Side-chain changes in a minibinder against a Flavobacterium response regulator receiver domain

A phenylalanine on a strand near the target's C-terminus sits at the heart of this site, between a hydrophobic patch and a rim of charged residues. The target is a response regulator receiver domain-containing protein from an unclassified Flavobacterium, and the sequence may be one domain of it. All structures and binding effects here are computed, not measured, and may be mistaken.

Target sequence: MKYKNILQIDDDYDDCDFFEQALKAVSHAHYTAVTNPLDALRLLTNKEIKPDLIFMDVNMPLMSGPELLTEIKKREATKDIVDFRYNF

Starting binder, 91 residues: MKKEERIKLFLKFAEEWEEKYKEVQKEGFIAEIVFNITPEGPAIALGVIAPEEKIKEFLKNYPDYEVRIEPFEDGKLYAEIILKKEEEEEQ

A model of the two together, with the target as the first chain:
């Protein structure tokens, strides 16, 4: 697998734990989970995290997946990161 | 579907569709790959956000695809193009 630094943005702690366990069973990528999409935007903008792949949940109450996508793409630091949206 | 199978499928799709995703972004769209679990099985879609005229031009490249279009902010549209349904990957 080519991705080395994976960020998950998902406000459900069980989904994050589920994803982390499953990811580590199939890959050696570094994994970071952020449950608050506004915190994720802040960390990405400030370059505190530098993922090469983002998985984001569709159904987040604070910010919808498409809203978060547009915010990520507005920023030079993050616009080129591959992002994959999912619906459980 | 087991949790490990879902994550393997997500990663497989991310790798398979990354080049298409990048092509679409180079054309000036805000783009995403969407993985959905539907009653018919897993499905992959390409989501694009752009002004209506740009969406209309883009969709000329996908005449035989199932497409869903919804209003988005600031006079833009969100268009979701259903690329693949997983039924054909059964082993």

The binder lays its first helix across the hydrophobic patch, which includes target Phe84, and pairs its first strand with the target's backbone. Every swap is in the binder, and each variant is made from and compared with the baseline, the best design so far.

The first variant is p.Arg6Leu/p.Gln25Glu/p.Phe35Leu. On the helix, Arg6 grazes target Phe18 and Phe88, and Gln25 hydrogen-bonds to target Lys73; on the strand, Phe35 rests against target Phe84. The model expects binding to hold, and the baseline stays. Leu6 packs against both phenylalanines, Glu25 forms a salt bridge with Lys73, and Leu35 adds target Tyr86 while keeping the backbone pairing. Together these contacts bring no net benefit.

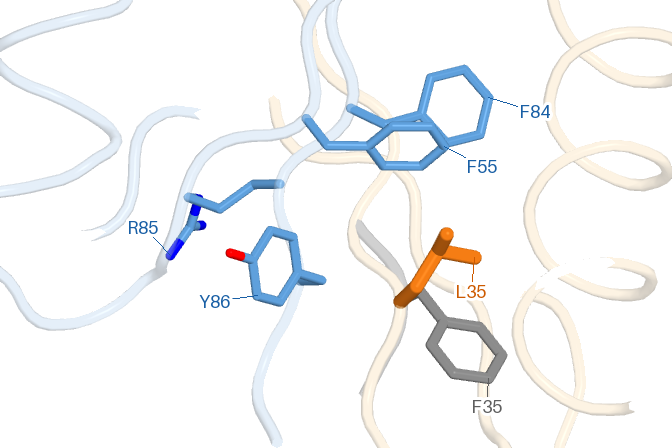
Binder p.Phe35Leu with target Phe55, Phe84, Arg85 and Tyr86, showing the old side chain in gray, the new in orange and target residues in blue. Here and below, any dashes link polar atoms that lie close in one sampled model; the text follows the consensus of the predictions, so the two can differ.

The swap p.Lys3Ile replaces a helix lysine that lies against target Phe18 and Ala22 and hydrogen-bonds to Gln21. It seems to leave predicted affinity intact and is not retained. Ile3 gives up the hydrogen bond but reaches target Phe88, possibly an even trade.

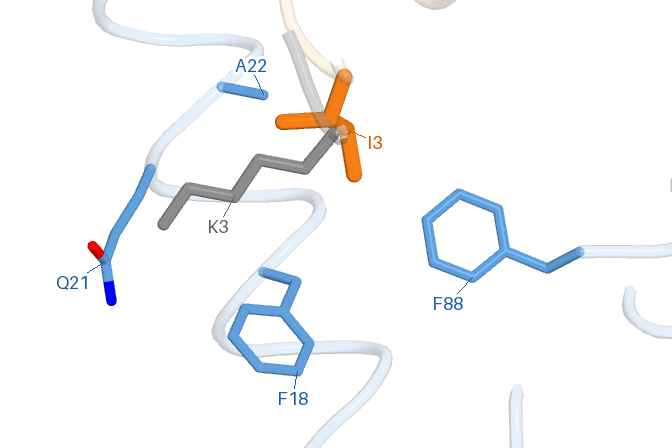
Binder p.Lys3Ile with target Phe18, Gln21, Ala22 and Phe88.

In p.Glu19Pro, the original helix residue has no lasting contact with the target. Compared with the baseline, the variant is predicted to enhance affinity, and it is carried forward. Pro19 makes no contact either, although binder Tyr21 now packs against target Ile81. Proline usually bends or disrupts a helix, so it may reposition its neighbors.

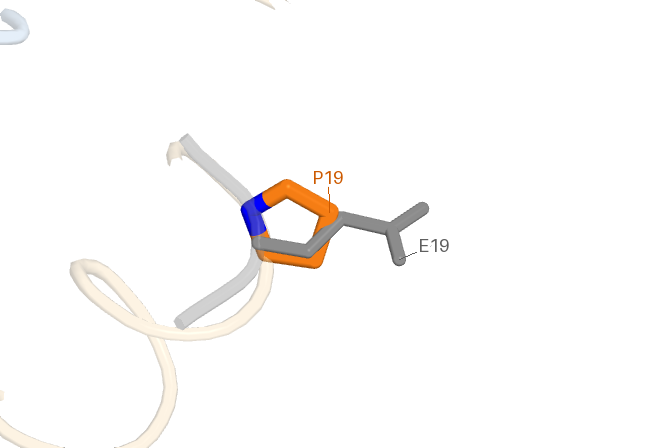
Binder p.Glu19Pro, with no target residue close enough to draw.

The swap p.Glu4Ala shortens a helix side chain resting on target Ala22. The variant is predicted to associate about as readily as the baseline, which stays. Ala4 only brushes target Phe18 and Ala22, suggesting that the glutamate contributes little.

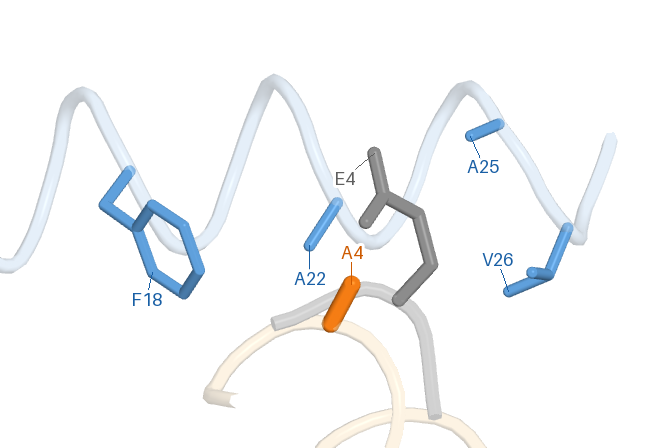
Binder p.Glu4Ala with target Phe18, Ala22, Ala25 and Val26.

Next, p.Lys3Tyr/p.Ile7Thr/p.Glu32Lys changes Lys3, Ile7, which packs against target Phe19, Ala22 and Leu23, and the strand residue Glu32, which forms a salt bridge with target Arg85. Binding is expected to decrease, and the swaps are dropped. Tyr3 keeps only target Phe18, Thr7 brings a hydroxyl into hydrophobic surroundings, and Lys32 sets a positive charge beside Arg85. Any of these could contribute.

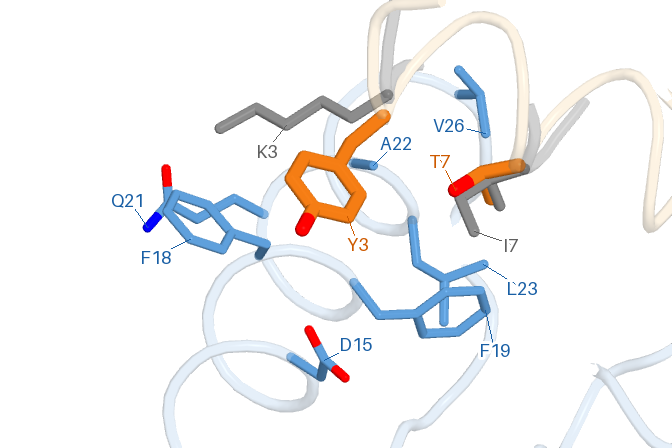
Binder p.Ile7Thr and p.Lys3Tyr with target residues including Phe18, Phe19, Ala22 and Leu23.

The swap p.Glu18Gln neutralizes a helix residue that forms a salt bridge with target Lys2, hydrogen-bonds to Tyr3 and packs against Val82. This variant binds less strongly in the model and is set aside. Gln18 still meets Tyr3 and Val82, so the missing salt bridge is the likely cost.

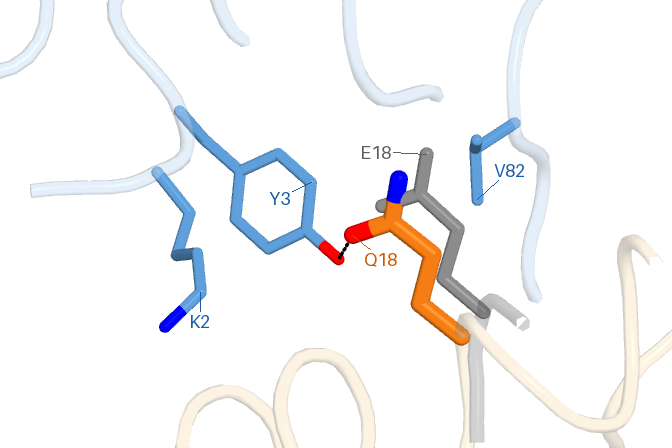
Binder p.Glu18Gln with target Lys2, Tyr3 and Val82.

One helical turn earlier, p.Glu15Lys reverses the charge of a residue lying against target Lys2 and Tyr3. The model expects binding to fall, and Glu15 stays. Lys15 has no persistent target contact, plausibly because the positive charge of Lys2 pushes it away.

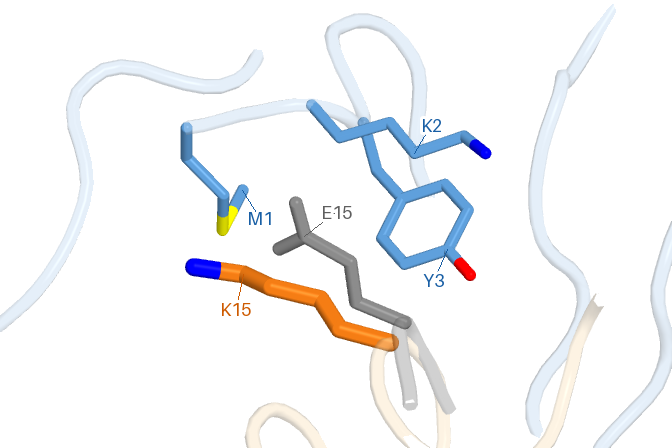
Binder p.Glu15Lys with target Met1, Lys2 and Tyr3.

On the first strand, p.Ile30Asp replaces a residue packed against target Leu69, Thr70 and Lys73. The swap seems to diminish predicted affinity and is discarded. Asp30 touches only Lys73, without a salt bridge, and binder Ile33 loses its backbone hydrogen bond to target Asp83. A short, charged side chain probably covers this surface poorly.

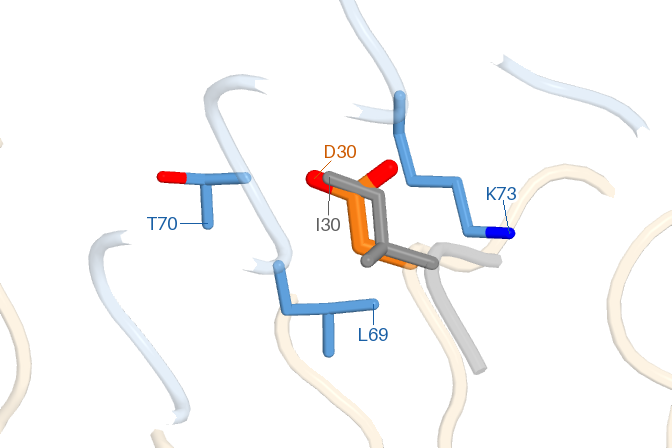
Binder p.Ile30Asp with target Leu69, Thr70 and Lys73.

The swap p.Ile7Val trims the helix residue facing target Phe19, Ala22 and Leu23. It is predicted to enhance affinity and joins the baseline. Val7 keeps these partners, and binder Phe10 now reaches target Phe19. A smaller side chain that remains nonpolar, unlike the earlier threonine, may let the helix seat more closely.

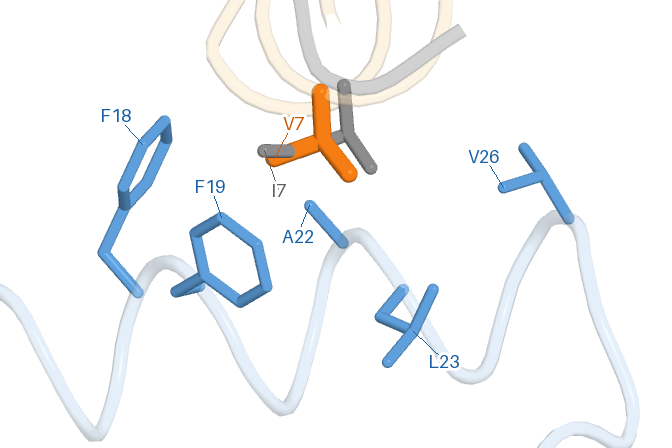
Binder p.Ile7Val with target Phe18, Phe19, Ala22, Leu23 and Val26.

In p.Leu11Glu/p.Gln25His/p.Glu32Asp, the original Leu11 packs against target Met1, Leu23 and Phe55, Gln25 bonds to target Lys73 and the Lys79 backbone, and Glu32 pairs with target Arg85. The variant is predicted to associate less readily, so the baseline stands. Glu11 retains only Met1, His25 exchanges its Lys73 hydrogen bond for one to target Asp80, and Asp32 keeps the salt bridge but lies near target Asp83. Charge in the hydrophobic patch is a plausible cause, though no swap is isolated.

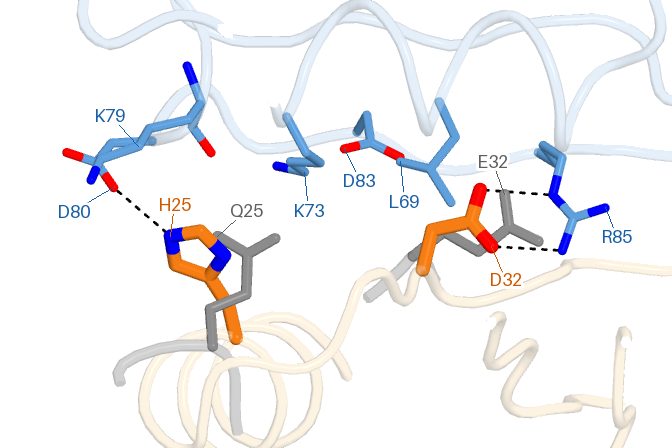
Binder p.Glu32Asp and p.Gln25His with target Leu69, Lys73, Lys79, Asp80, Asp83 and Arg85.

The variant p.Glu4Lys/p.Lys22Arg/p.Phe29Tyr alters Glu4, against target Ala22, helix Lys22, which skims target Asp80, and loop Phe29, which has no regular contact. Binding is expected to increase, and all three swaps are carried forward. Arg22 hydrogen-bonds to the Asp80 backbone, Lys4 only grazes the target, and Tyr29 stays clear of it. The new bond may help, but the gain belongs to the set.

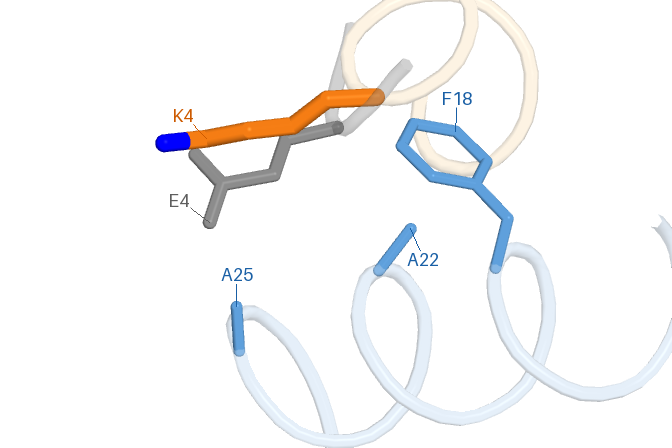
Binder p.Glu4Lys with target Phe18, Ala22 and Ala25.

The swap p.Glu18Asp shortens the acid that engages target Lys2, Tyr3 and Val82. The variant binds far less strongly in the model and is dropped. Asp18 keeps the salt bridge and hydrogen bond but loses Val82, and binder Lys3 and Val7 lose target Phe88. Taken with the glutamine result, this suggests that the position needs both charge and reach.

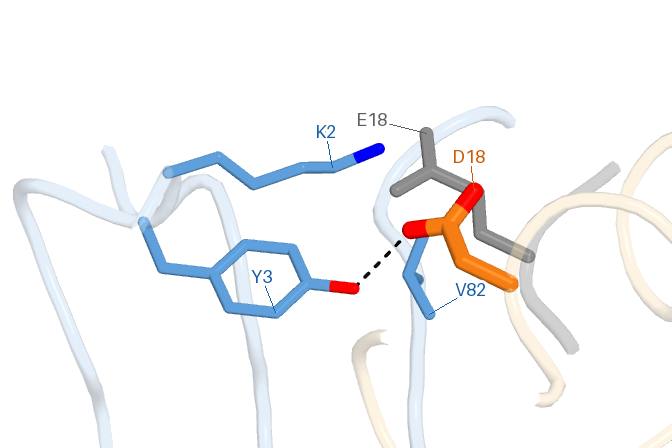
Binder p.Glu18Asp with target Lys2, Tyr3 and Val82.

In p.Pro51Lys, the original loop residue makes no sustained target contact. The model expects binding to fall sharply, and Pro51 stays. Lys51 also makes none, yet binder Phe10 loses target Phe19 and binder Tyr21 loses target Ile81. Direct contacts do not explain this; the rigid proline may support the fold.

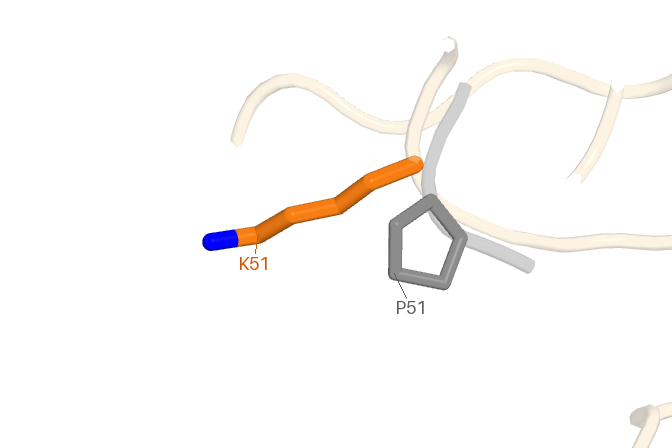
Binder p.Pro51Lys, with no target residue close enough to draw.

The variant p.Trp17Phe/p.Gln25Glu/p.Glu88Leu changes Gln25, bonded to target Lys73 and Lys79, along with helix Trp17 and tail Glu88, neither in steady contact. It seems to diminish predicted affinity greatly and is not kept. Glu25 forms a salt bridge with Lys73 but loses the Lys79 backbone bond, while Phe17 and Leu88 remain off the interface. Glu25 was tolerated in an earlier combination, so an indirect effect of the other swaps is possible.

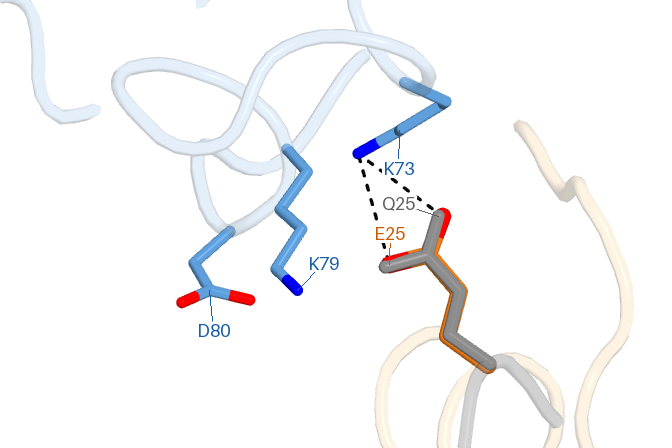
Binder p.Gln25Glu with target Lys73, Lys79 and Asp80.

On the third strand, p.Glu73Lys replaces an acid lying near the like-charged target Glu67. It is predicted to preserve affinity, and the baseline is unchanged. Lys73 of the binder forms a salt bridge with Glu67, but water may screen this peripheral pair too well for it to matter.

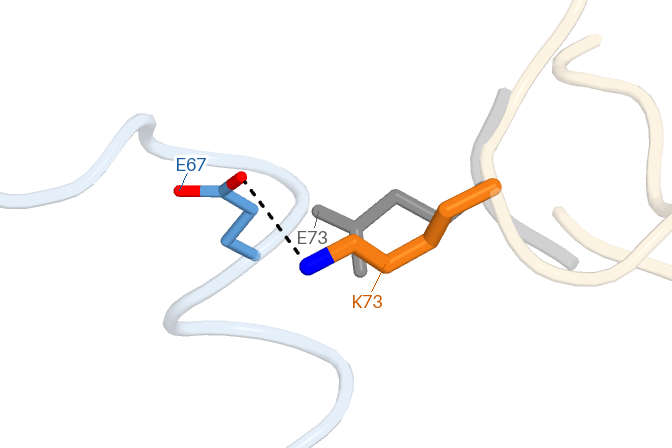
Binder p.Glu73Lys with target Glu67.

The swap p.Ile33Val trims a first-strand residue that packs against target Phe84 and pairs through its backbone with Asp83 and Arg85. The variant is predicted to associate far less readily and is discarded. Val33 keeps Phe84 and Arg85 but loses the Asp83 bond, and several helix contacts also disappear. The extra carbon of isoleucine may hold strand and helix in position.

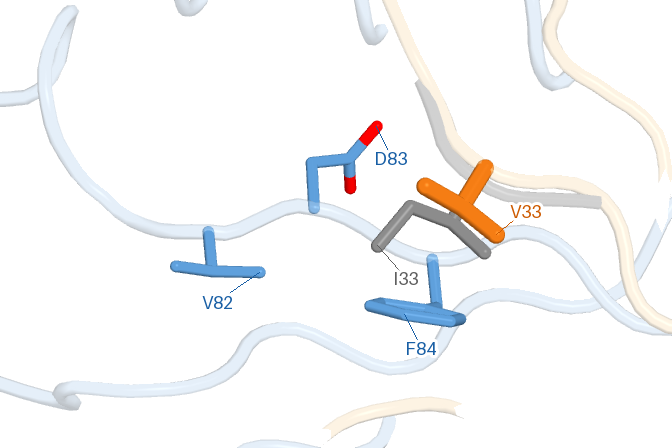
Binder p.Ile33Val with target Val82, Asp83 and Phe84.

With p.Arg6Tyr, a ring replaces the helix arginine now resting on target Phe88. Binding is expected to decrease steeply, and Arg6 stays. Tyr6 touches Phe88, but binder Lys3 and Val7 no longer do. Since leucine was tolerated here in combination, the rigid ring is a likelier cause than the lost charge.

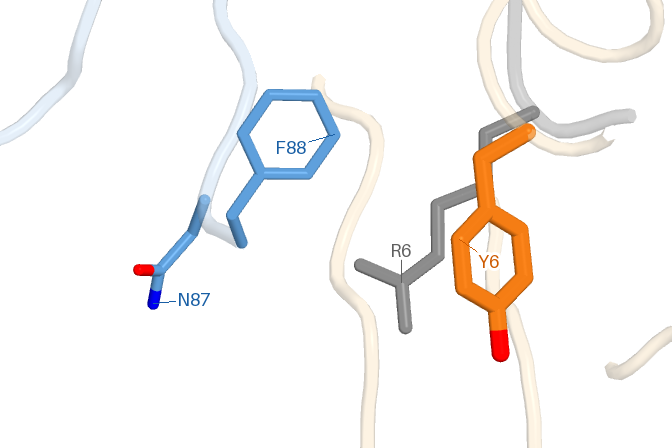
Binder p.Arg6Tyr with target Asn87 and Phe88.

The swap p.Ala14His enlarges a helix residue nestled against target Tyr3, Leu53 and Phe84, with a backbone hydrogen bond to Tyr3. The variant binds much less strongly in the model and is dropped. His14 adds target Val82, but binder Val7 loses target Leu23 and Phe88, and binder Phe10 loses target Phe19. The larger side chain probably props the helix away from the patch.

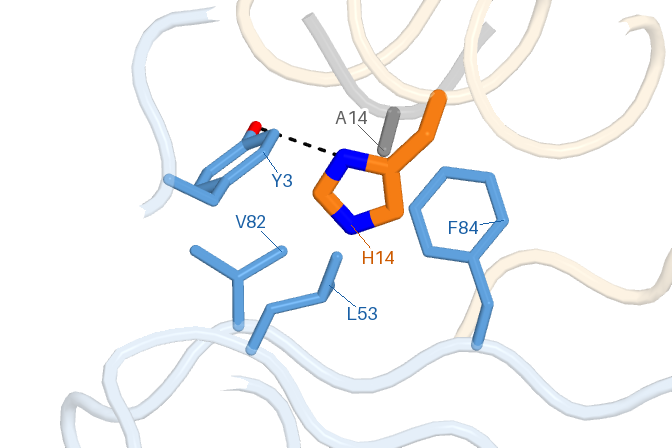
Binder p.Ala14His with target Tyr3, Leu53, Val82 and Phe84.

The best design overall carries p.Glu4Lys/p.Ile7Val/p.Glu19Pro/p.Lys22Arg/p.Phe29Tyr. It is predicted to bind far better than the start, with a confidently modelled interface.

Final binder: MKKKERVKLFLKFAEEWEPKYREVQKEGYIAEIVFNITPEGPAIALGVIAPEEKIKEFLKNYPDYEVRIEPFEDGKLYAEIILKKEEEEEQ

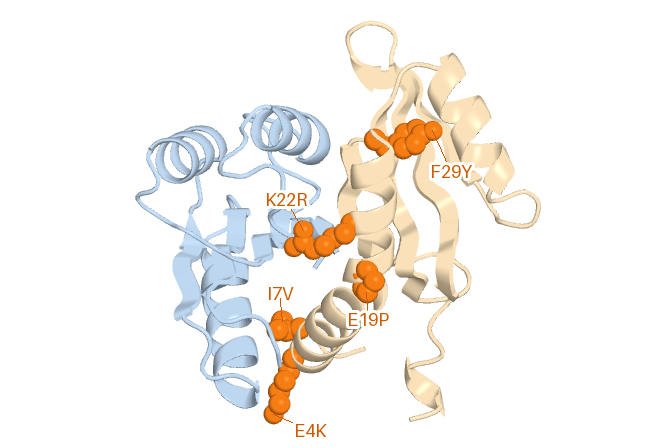
The final complex, with the target in pale blue, the binder in pale orange and side chains that differ from the start as orange spheres.

For this target, the predictions favor a closely fitted hydrophobic helix face. Binder Val7, Phe10 and Leu11 cover the patch formed by target Phe19, Leu23, Phe55, Phe84 and Phe88, with valine preferred to isoleucine at 7 and a small residue at 14. On the strand, the favored residues are isoleucine at 30, against target Leu69 and Thr70, and isoleucine at 33, against target Phe84, with the backbone paired to target Asp83 and Arg85.

Along the rim, the predictions favor binder glutamates at 15 and 18, beside target Lys2 and Tyr3. The best design also keeps Glu32 opposite target Arg85, and hydrogen bonds from binder Tyr21, Arg22 and Gln25 to target Lys73 and the stretch from Lys79 to Asp83, though these are not tested singly. Prolines at binder 19 and 51 are favored without touching the target. The changes to avoid in the binder are tyrosine at 6, bulk at 14, positive charge at 15, a neutral or shorter residue at 18, aspartate at 30 and valine at 33. An added salt bridge at the periphery is not, by itself, predicted to help.